Changes to a nanobody against UPF0235 protein A2X94_16860

The target, UPF0235 protein A2X94_16860 from unclassified Bdellovibrionales: MSADATSAWISEVSGGVIVRILVQPKASRTEVMGPHGEPARLKIRVAAPPVDGAANEELLRFLKKQLKLPISQLVIVRGDSSKMKDVLCSGASLNQVLQALSSGR

The starting nanobody, numbered sequentially like the target: QVQLVESGGGLVQPGGSLRLSCAASGSTVRLYAPGWYRQAPGEQRESVASMDFYDEIKYADSVKGRFTISRDNAKNTVALQMNSLKPEDTAVYYCHAKVLAIGYPKDYWGQGTQVTVSS

Predicted complex (target, then binder):
């Protein structure tokens, strides 16, 4: 098993890339906080209340902007009503998503 | 309207084999997290074989080693190879898959195909 924390929050799959996210709602602005926990998830603060749908909508809007992907290519595939969410970025490459969501190269 | 269509069902003797296939009718829409389910008269529908979004496969204990789920990305189809069939496998078999929609995946079910294992 790899000890690379970056590998833990992102997976290449046949339809694209899945990002494993930990959502922190009620933030003043939406932003990536980096890998968090074990196994690591990408922690993202979300400027939305912790109510059904609102955090999901803001998360997906943020990811659309960061990844420059159509909203139709960004789908929550696990954790719809959970802070732990898996988001499929269909048609995206591993490097594209890593570069967009990492704080550095 | 997306409609999943199963094919390959039929009557077969015990010990025989069948291959079920599933595709979206009139569409090249990509199928995600596909699975096969079955229901015998008077029973609840049960999972037989499924994949998740990570392409990890699960089988019901009663079919392990005899059934194999697979997908053909070129044809955008999913199949169930059923070997060493037993009378207990007699049921209507349903294809299930998810299709991506804005914000969330949407579940689709086929109309079912009958599999009958009888001498």
């Amino acid at each position: 098993m790899s000890a690379d924390a970056t590998s833990a929050w992102i997976s290449e799959v046949s339809g694209g890339v899945i990002v494993r996210i930990l959502v922190q709602p009620k933030a003043s602005r939406t932003e990536v906080m980096g890998p968090h926990g074990e196994p690591a998830r990408l922690k993202i603060r979300v400027a939305a209340p912790p109510v059904d749908g609102a955090a999901n909508e803001e998360l997906l809007r943020f990811l659309k902007k960061q990844l420059k992907l159509p909203i139709s290519q960004l789908v929550i595939v696990r954790g719809d009503s959970s802070k732990m969410k898996d988001v499929l970025c269909s048609g995206a490459s591993l490097n594209q998503v890593l570069q967009a969501l990492s704080s550095g190269r | 309207q997306v409609q999943l269509v199963e094919s390959g069902g039929g009557l077969v003797q015990p010990g025989g084999s069948l291959r079920l296939s599933c595709a979206a009718s009139g569409s090249t829409v990509r199928l995600y997290a596909p699975g096969w389910y079955r229901q015998a008269p008077g029973e609840q529908r049960e999972s037989v074989a499924s994949m998740d979004f990570y392409d990890e496969i699960k089988y019901a204990d009663s079919v392990k080693g005899r059934f194999t789920i697979s997908r053909d990305n070129a044809k955008n189809t999913v199949a169930l190879q059923m070997n060493s069939l037993k009378p207990e496998d007699t049921a209507v078999y349903y294809c299930h898959a998810k299709v991506l929609a804005i914000g969330y995946p949407k579940d689709y079910w086929g109309q079912g195909t009958q599999v009958t294992v009888s001498s």

All structures and binding effects described here were computed, not measured.

The first variant changed the nanobody by F53M, D55E and P105R. In CDR2, F53 had rested against target V77 and L88, and D55 had hydrogen-bonded to target S14; in CDR3, P105 had touched target V75. Predicted affinity worsened sharply, and the complex could not be modelled reliably. Trading rings for flexible chains may have loosened the hydrophobic fit.

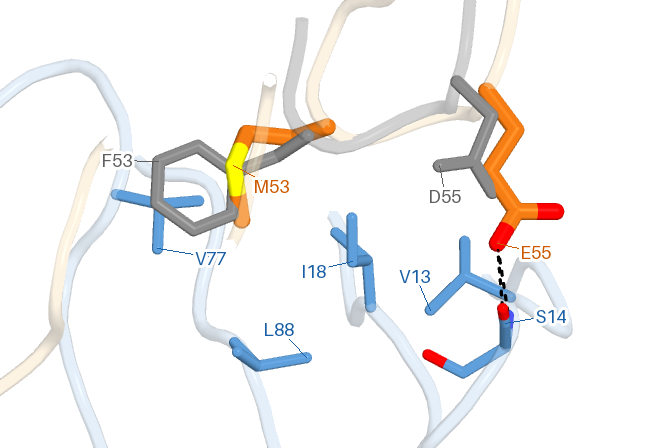
F53M and D55E near target S14, V77 and L88, with old side chains gray, new ones orange and target residues blue. Only one of the repeated predictions is pictured each time, with dashes for its possible hydrogen bonds; the description keeps to bonds found in a majority of the models.

Next came D52S, F53H and L100I. D52 had formed a salt bridge with target R78, while F53 and L100 had shared target L88. With these changes, the binder appeared to bind far less tightly, and its placement was uncertain. Serine cannot form that bridge, and histidine probably suited a greasy patch poorly.

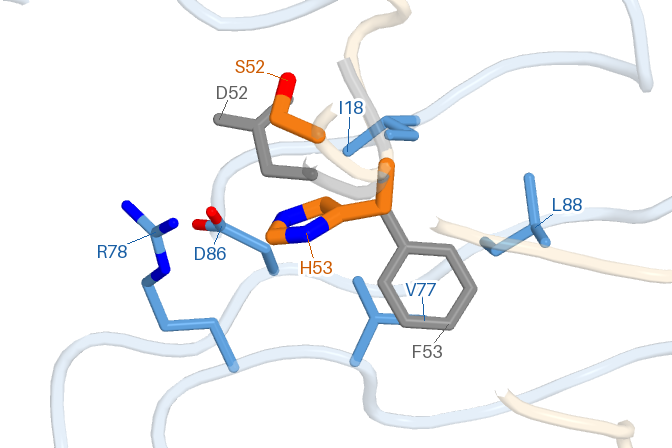
F53H and D52S near target V77, R78 and L88.

R30Q, D52Q and Y54K replaced R30's hydrogen bond to target S14, D52's salt bridge, and a tyrosine that lay against target S11, I18 and R78 and hydrogen-bonded to target D86. The set severely impaired predicted binding, leaving no dependable model. Removing an acid and adding a lysine beside target R78 may have created repulsion.

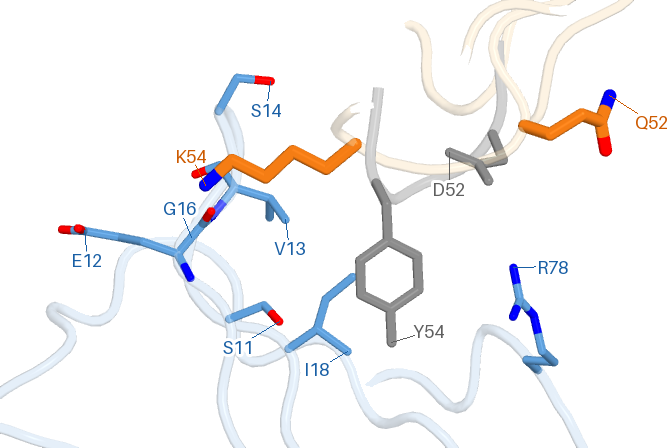
Y54K and D52Q, overlaid on the earlier pose, near target S11, I18 and R78.

Y32E, Y54N and D55W altered Y32, a CDR1 residue touching target L88, along with Y54 and the S14 partner D55. Modelled affinity fell steeply, and no clear binding position emerged. Neither glutamate nor asparagine offers tyrosine's broad face, and tryptophan may have been too bulky.

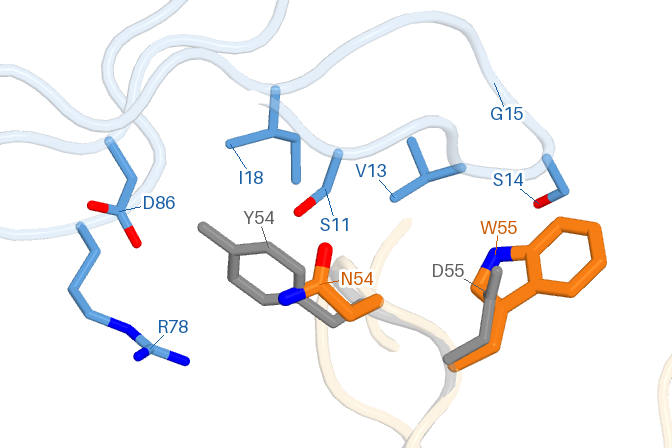
Y54N and D55W, overlaid on the earlier pose, near target S14, I18 and D86.

L100P and P105A changed two CDR3 residues that met target V75, with L100 also reaching target L88. The binder was predicted to bind about as tightly, so the starting design remained the current lead. P100 kept V75, while A105 only grazed it. The D52 salt bridge and binder I102's contact with target S72 disappeared, but Y32 gained a hydrogen bond to the backbone of target G15, perhaps compensating.

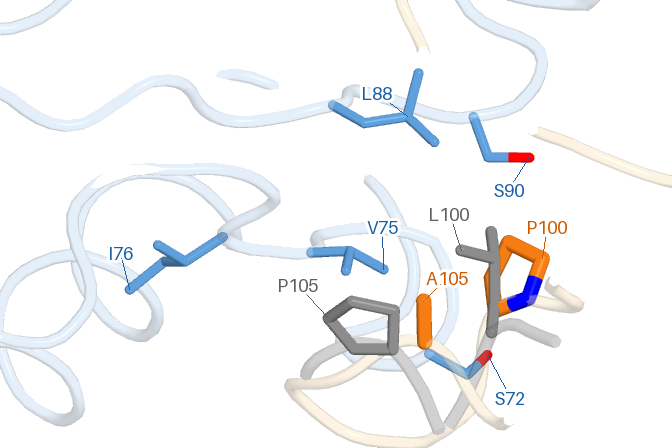
L100P and P105A near target V75 and L88.

Y54M, D55N and Y104F altered the partners of target D86 and S14, plus a CDR3 tyrosine that only brushed target V75 and I76. Together they greatly weakened predicted binding and gave no trustworthy complex. Although the changes look mild, methionine lacks the hydroxyl likely used to bond D86, and asparagine lacks aspartate's charge.

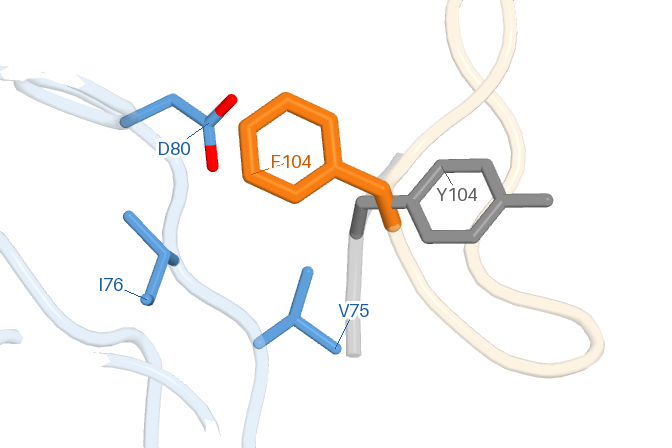
Y104F, overlaid on the earlier pose, near target V75, I76 and D80.

The next variant combined L100P, I102G and G103Y. L100 had touched target V75 and L88, I102 had touched target S72, and G103 had paired its backbone with that of target I76. Predicted affinity improved, and this became the current lead. P100 held V75, and G102 made only glancing contacts. Y103 kept the backbone pairing, extended it to target L74, lay against the target helix at N56, E57 and L60, and hydrogen-bonded to the backbone of target G53. The ring plausibly covered surface that glycine left bare, though its effect was not isolated.

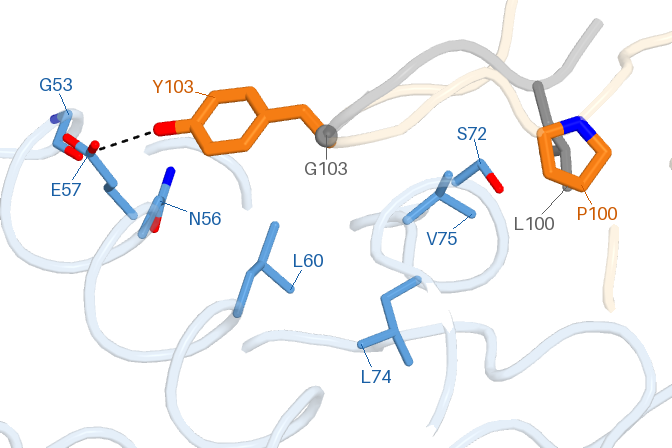
G103Y and L100P near target N56, E57, L60 and V75.

F53R, Y54D and Y103F changed the rings facing target V77, I18 and the helix, respectively. The binder appeared to bind much more weakly, with no reliable placement. Phenylalanine preserved the ring at 103, so the new charges against hydrophobic surface were the likelier problem.

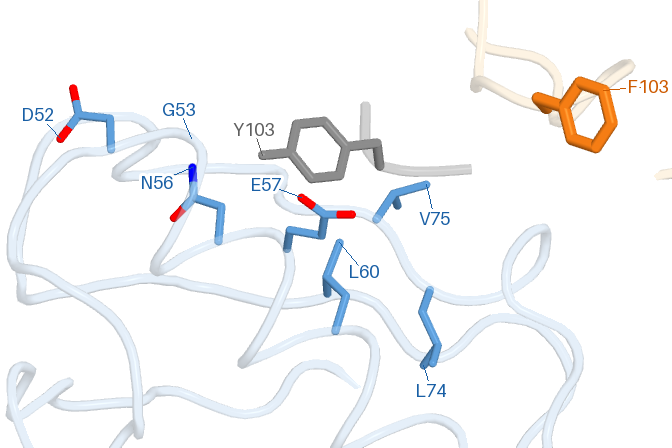
Y103F, overlaid on the earlier pose, near target G53, N56, E57 and L60.

Y32V, Y54R and D55Q followed. Y32 by now touched target G15, L88 and S90, Y54 still lay against target R78, and D55 bonded to both the side chain and backbone of target S14. Predicted binding suffered badly, and the model was uncertain. Arginine beside R78 may have been repelled, and glutamine may have been too long for the S14 bonds.

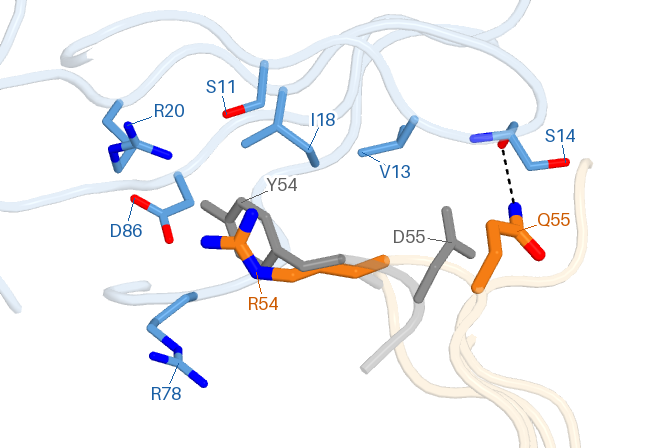
Y54R and D55Q near target S14, R78 and D86.

L31R in CDR1 and E56I in CDR2 replaced residues with no consistent hold on the target. Modelled affinity improved, making this the current lead. R31 lay against target V13 and L88, while I56 stayed out of the interface. P105 gained target V77, although R30 and Y32 lost their contacts with target G15. Arginine's longer reach may have helped.

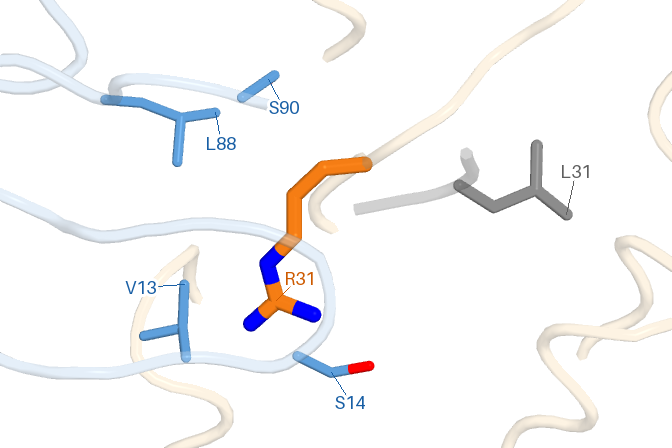
L31R near target V13 and L88.

F53I, Y103E and Y104K removed the ring on target V77, the ring on target E57 and L60, and a tyrosine that now hydrogen-bonded to target N56 and touched target I76 and D80. The binder was predicted to bind far less tightly and could not be placed with confidence. Lost aromatic surface and an acid beside E57 were both plausible causes.

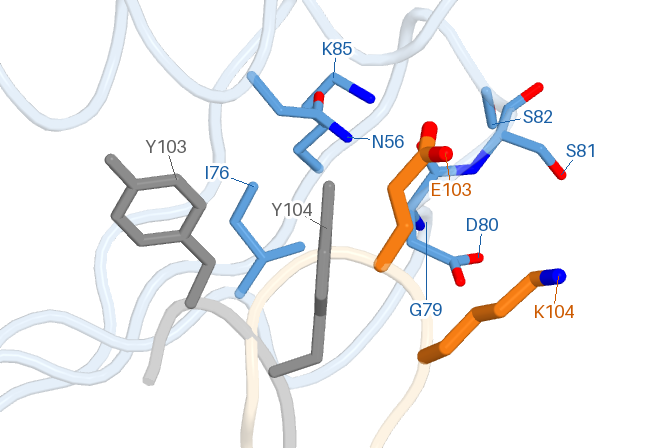
Y103E and Y104K, overlaid on the earlier pose, near target N56, I76 and D80.

F53Y and P105A changed two residues that shared target V77, with F53 also on target L88 and P105 on target V75. The pair strongly impaired predicted binding, leaving the arrangement unresolved. P105A had been tolerated earlier, which suggested that the added hydroxyl at 53 fitted poorly, though P105 had since gained V77 and might have mattered more.

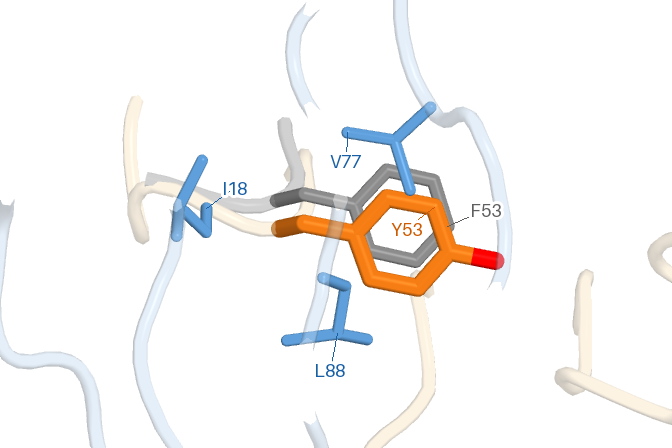
F53Y near target I18, V77 and L88.

T28D in CDR1, with V99I and A101S in CDR3, altered positions that did not consistently touch the target. Predicted affinity rose greatly, and this became the current lead. The new residues also stayed clear of the target. R30, however, settled against target S14 and formed backbone hydrogen bonds with S14 and G15, while F53 lost target L88. The loops may have been reshaped, but the contacts did not explain so large a gain.

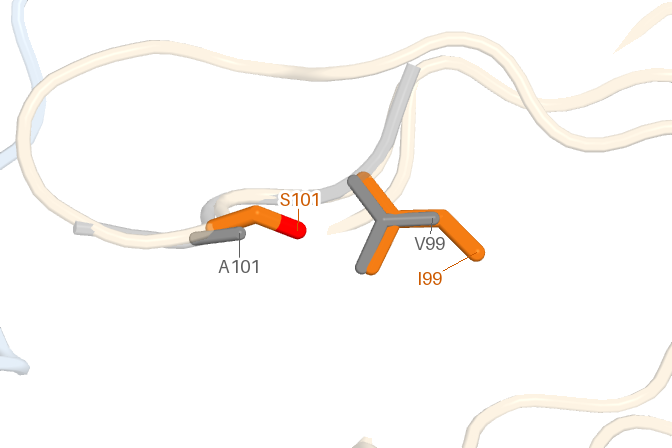
A101S and V99I, with no target residue close enough to draw.

R31L and I56T came next. R31 now hydrogen-bonded to target S90 and the backbone of target S72, whereas I56 had no lasting contact. The binder appeared to bind far less tightly. Neither new residue engaged the target, and R30 lost its backbone bonds, although its side chain bonded to target S14 and Y32 regained target L88. Leucine's inability to replace arginine's hydrogen bonds was the likeliest cause.

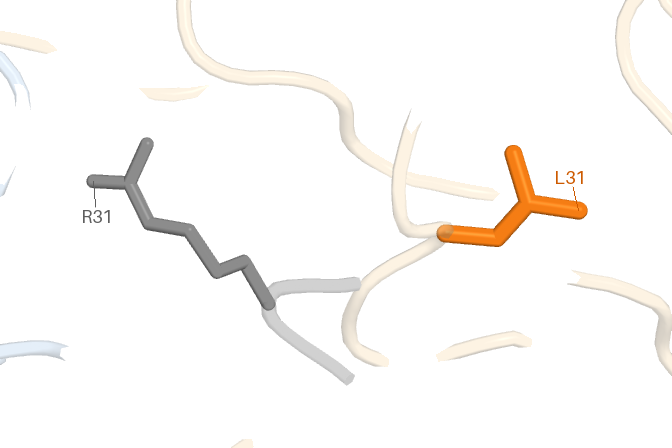
R31L, with the old binder overlaid on the new pose and no target residue close enough to draw.

R30S, D52G and P105Y changed the residue bound to target S14 and G15, an aspartate now only grazing target R78, and the proline on target V77. They sharply reduced predicted binding, and no credible complex resulted. Glycine may have loosened CDR2, or tyrosine may have crowded the target strand.

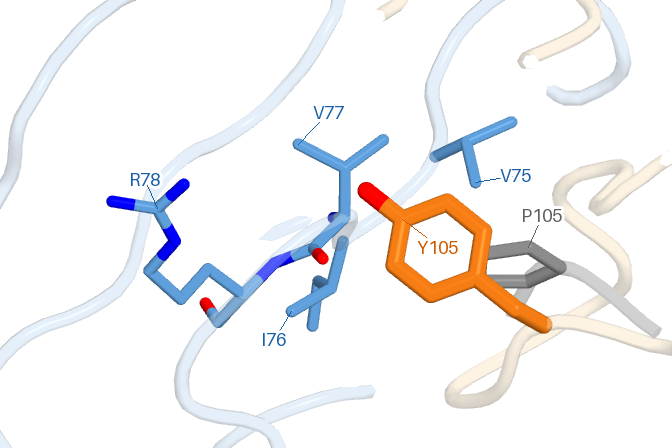
P105Y, overlaid on the earlier pose, near target V75, I76 and V77.

R31F, Y104Q and P105I replaced the partners of target S72 and S90, of target N56, I76 and D80, and of target V77, respectively. Modelled affinity worsened greatly. The binder shifted: F31 and Q104 had no stable contacts, I105 met target V75, and R30 left target S14 and G15 for Q73. Like leucine, phenylalanine could not supply arginine's hydrogen bonds, which probably contributed.

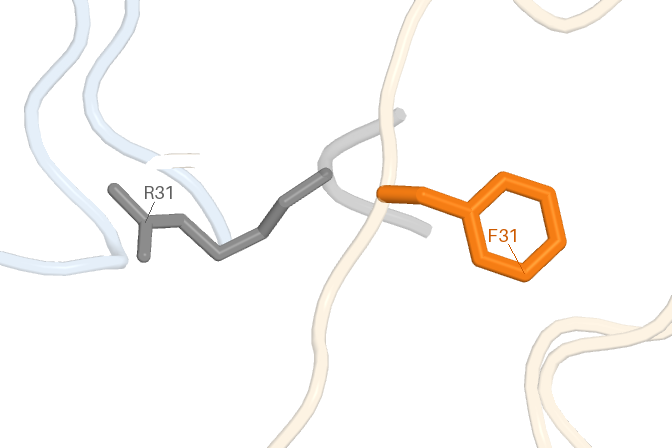
R31F, with the old binder overlaid on the new pose and no target residue close enough to draw.

R30I, D52S and D55N altered the R30 and D55 contacts with target S14 and the slight D52 contact with target R78. The binder was predicted to bind much less tightly. It adopted a different pose, in which none of the new residues held the target. Disturbing S14's partners together may have released that loop.

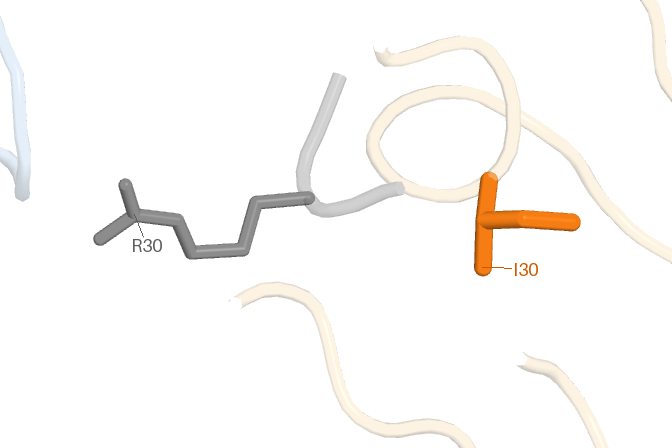
R30I, with the old binder overlaid on the new pose and no target residue close enough to draw.

The best design overall carried T28D, L31R, E56I, V99I, L100P, A101S, I102G and G103Y. It was predicted to bind far better than the start, with a confidently modelled interface.

Its sequence: QVQLVESGGGLVQPGGSLRLSCAASGSDVRRYAPGWYRQAPGEQRESVASMDFYDIIKYADSVKGRFTISRDNAKNTVALQMNSLKPEDTAVYYCHAKIPSGYYPKDYWGQGTQVTVSS

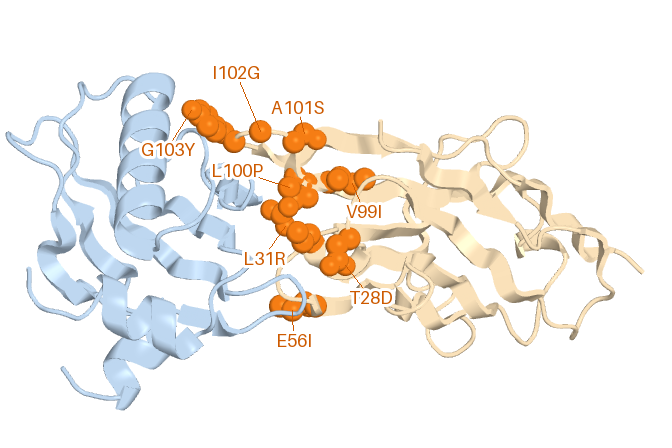
The final complex, with the target pale blue, the binder pale orange and side chains differing from the start as orange spheres.

The predictions favored a binder that covered the target's V75 to R78 strand with rings: prolines at 100 and 105 on V75 and V77, phenylalanine at 53 on V77, and tyrosine at 54 against I18 and R78, bonding to D86. They favored tyrosine at 103 against the target helix, its backbone paired with target I76, and tyrosine at 104 reaching target N56 and D80. Around the edges they favored hydrogen bonds, from binder R30, D55 and framework R71 to target S14, and from binder R31 to target S72 and S90. The D52 salt bridge appeared dispensable, and loop positions outside the interface offered gains.

They disfavored replacing F53, Y54 or D55, putting charges in place of the aromatic rings, and making position 31 hydrophobic. Because every variant combined changes, these preferences remain inferences for any single position.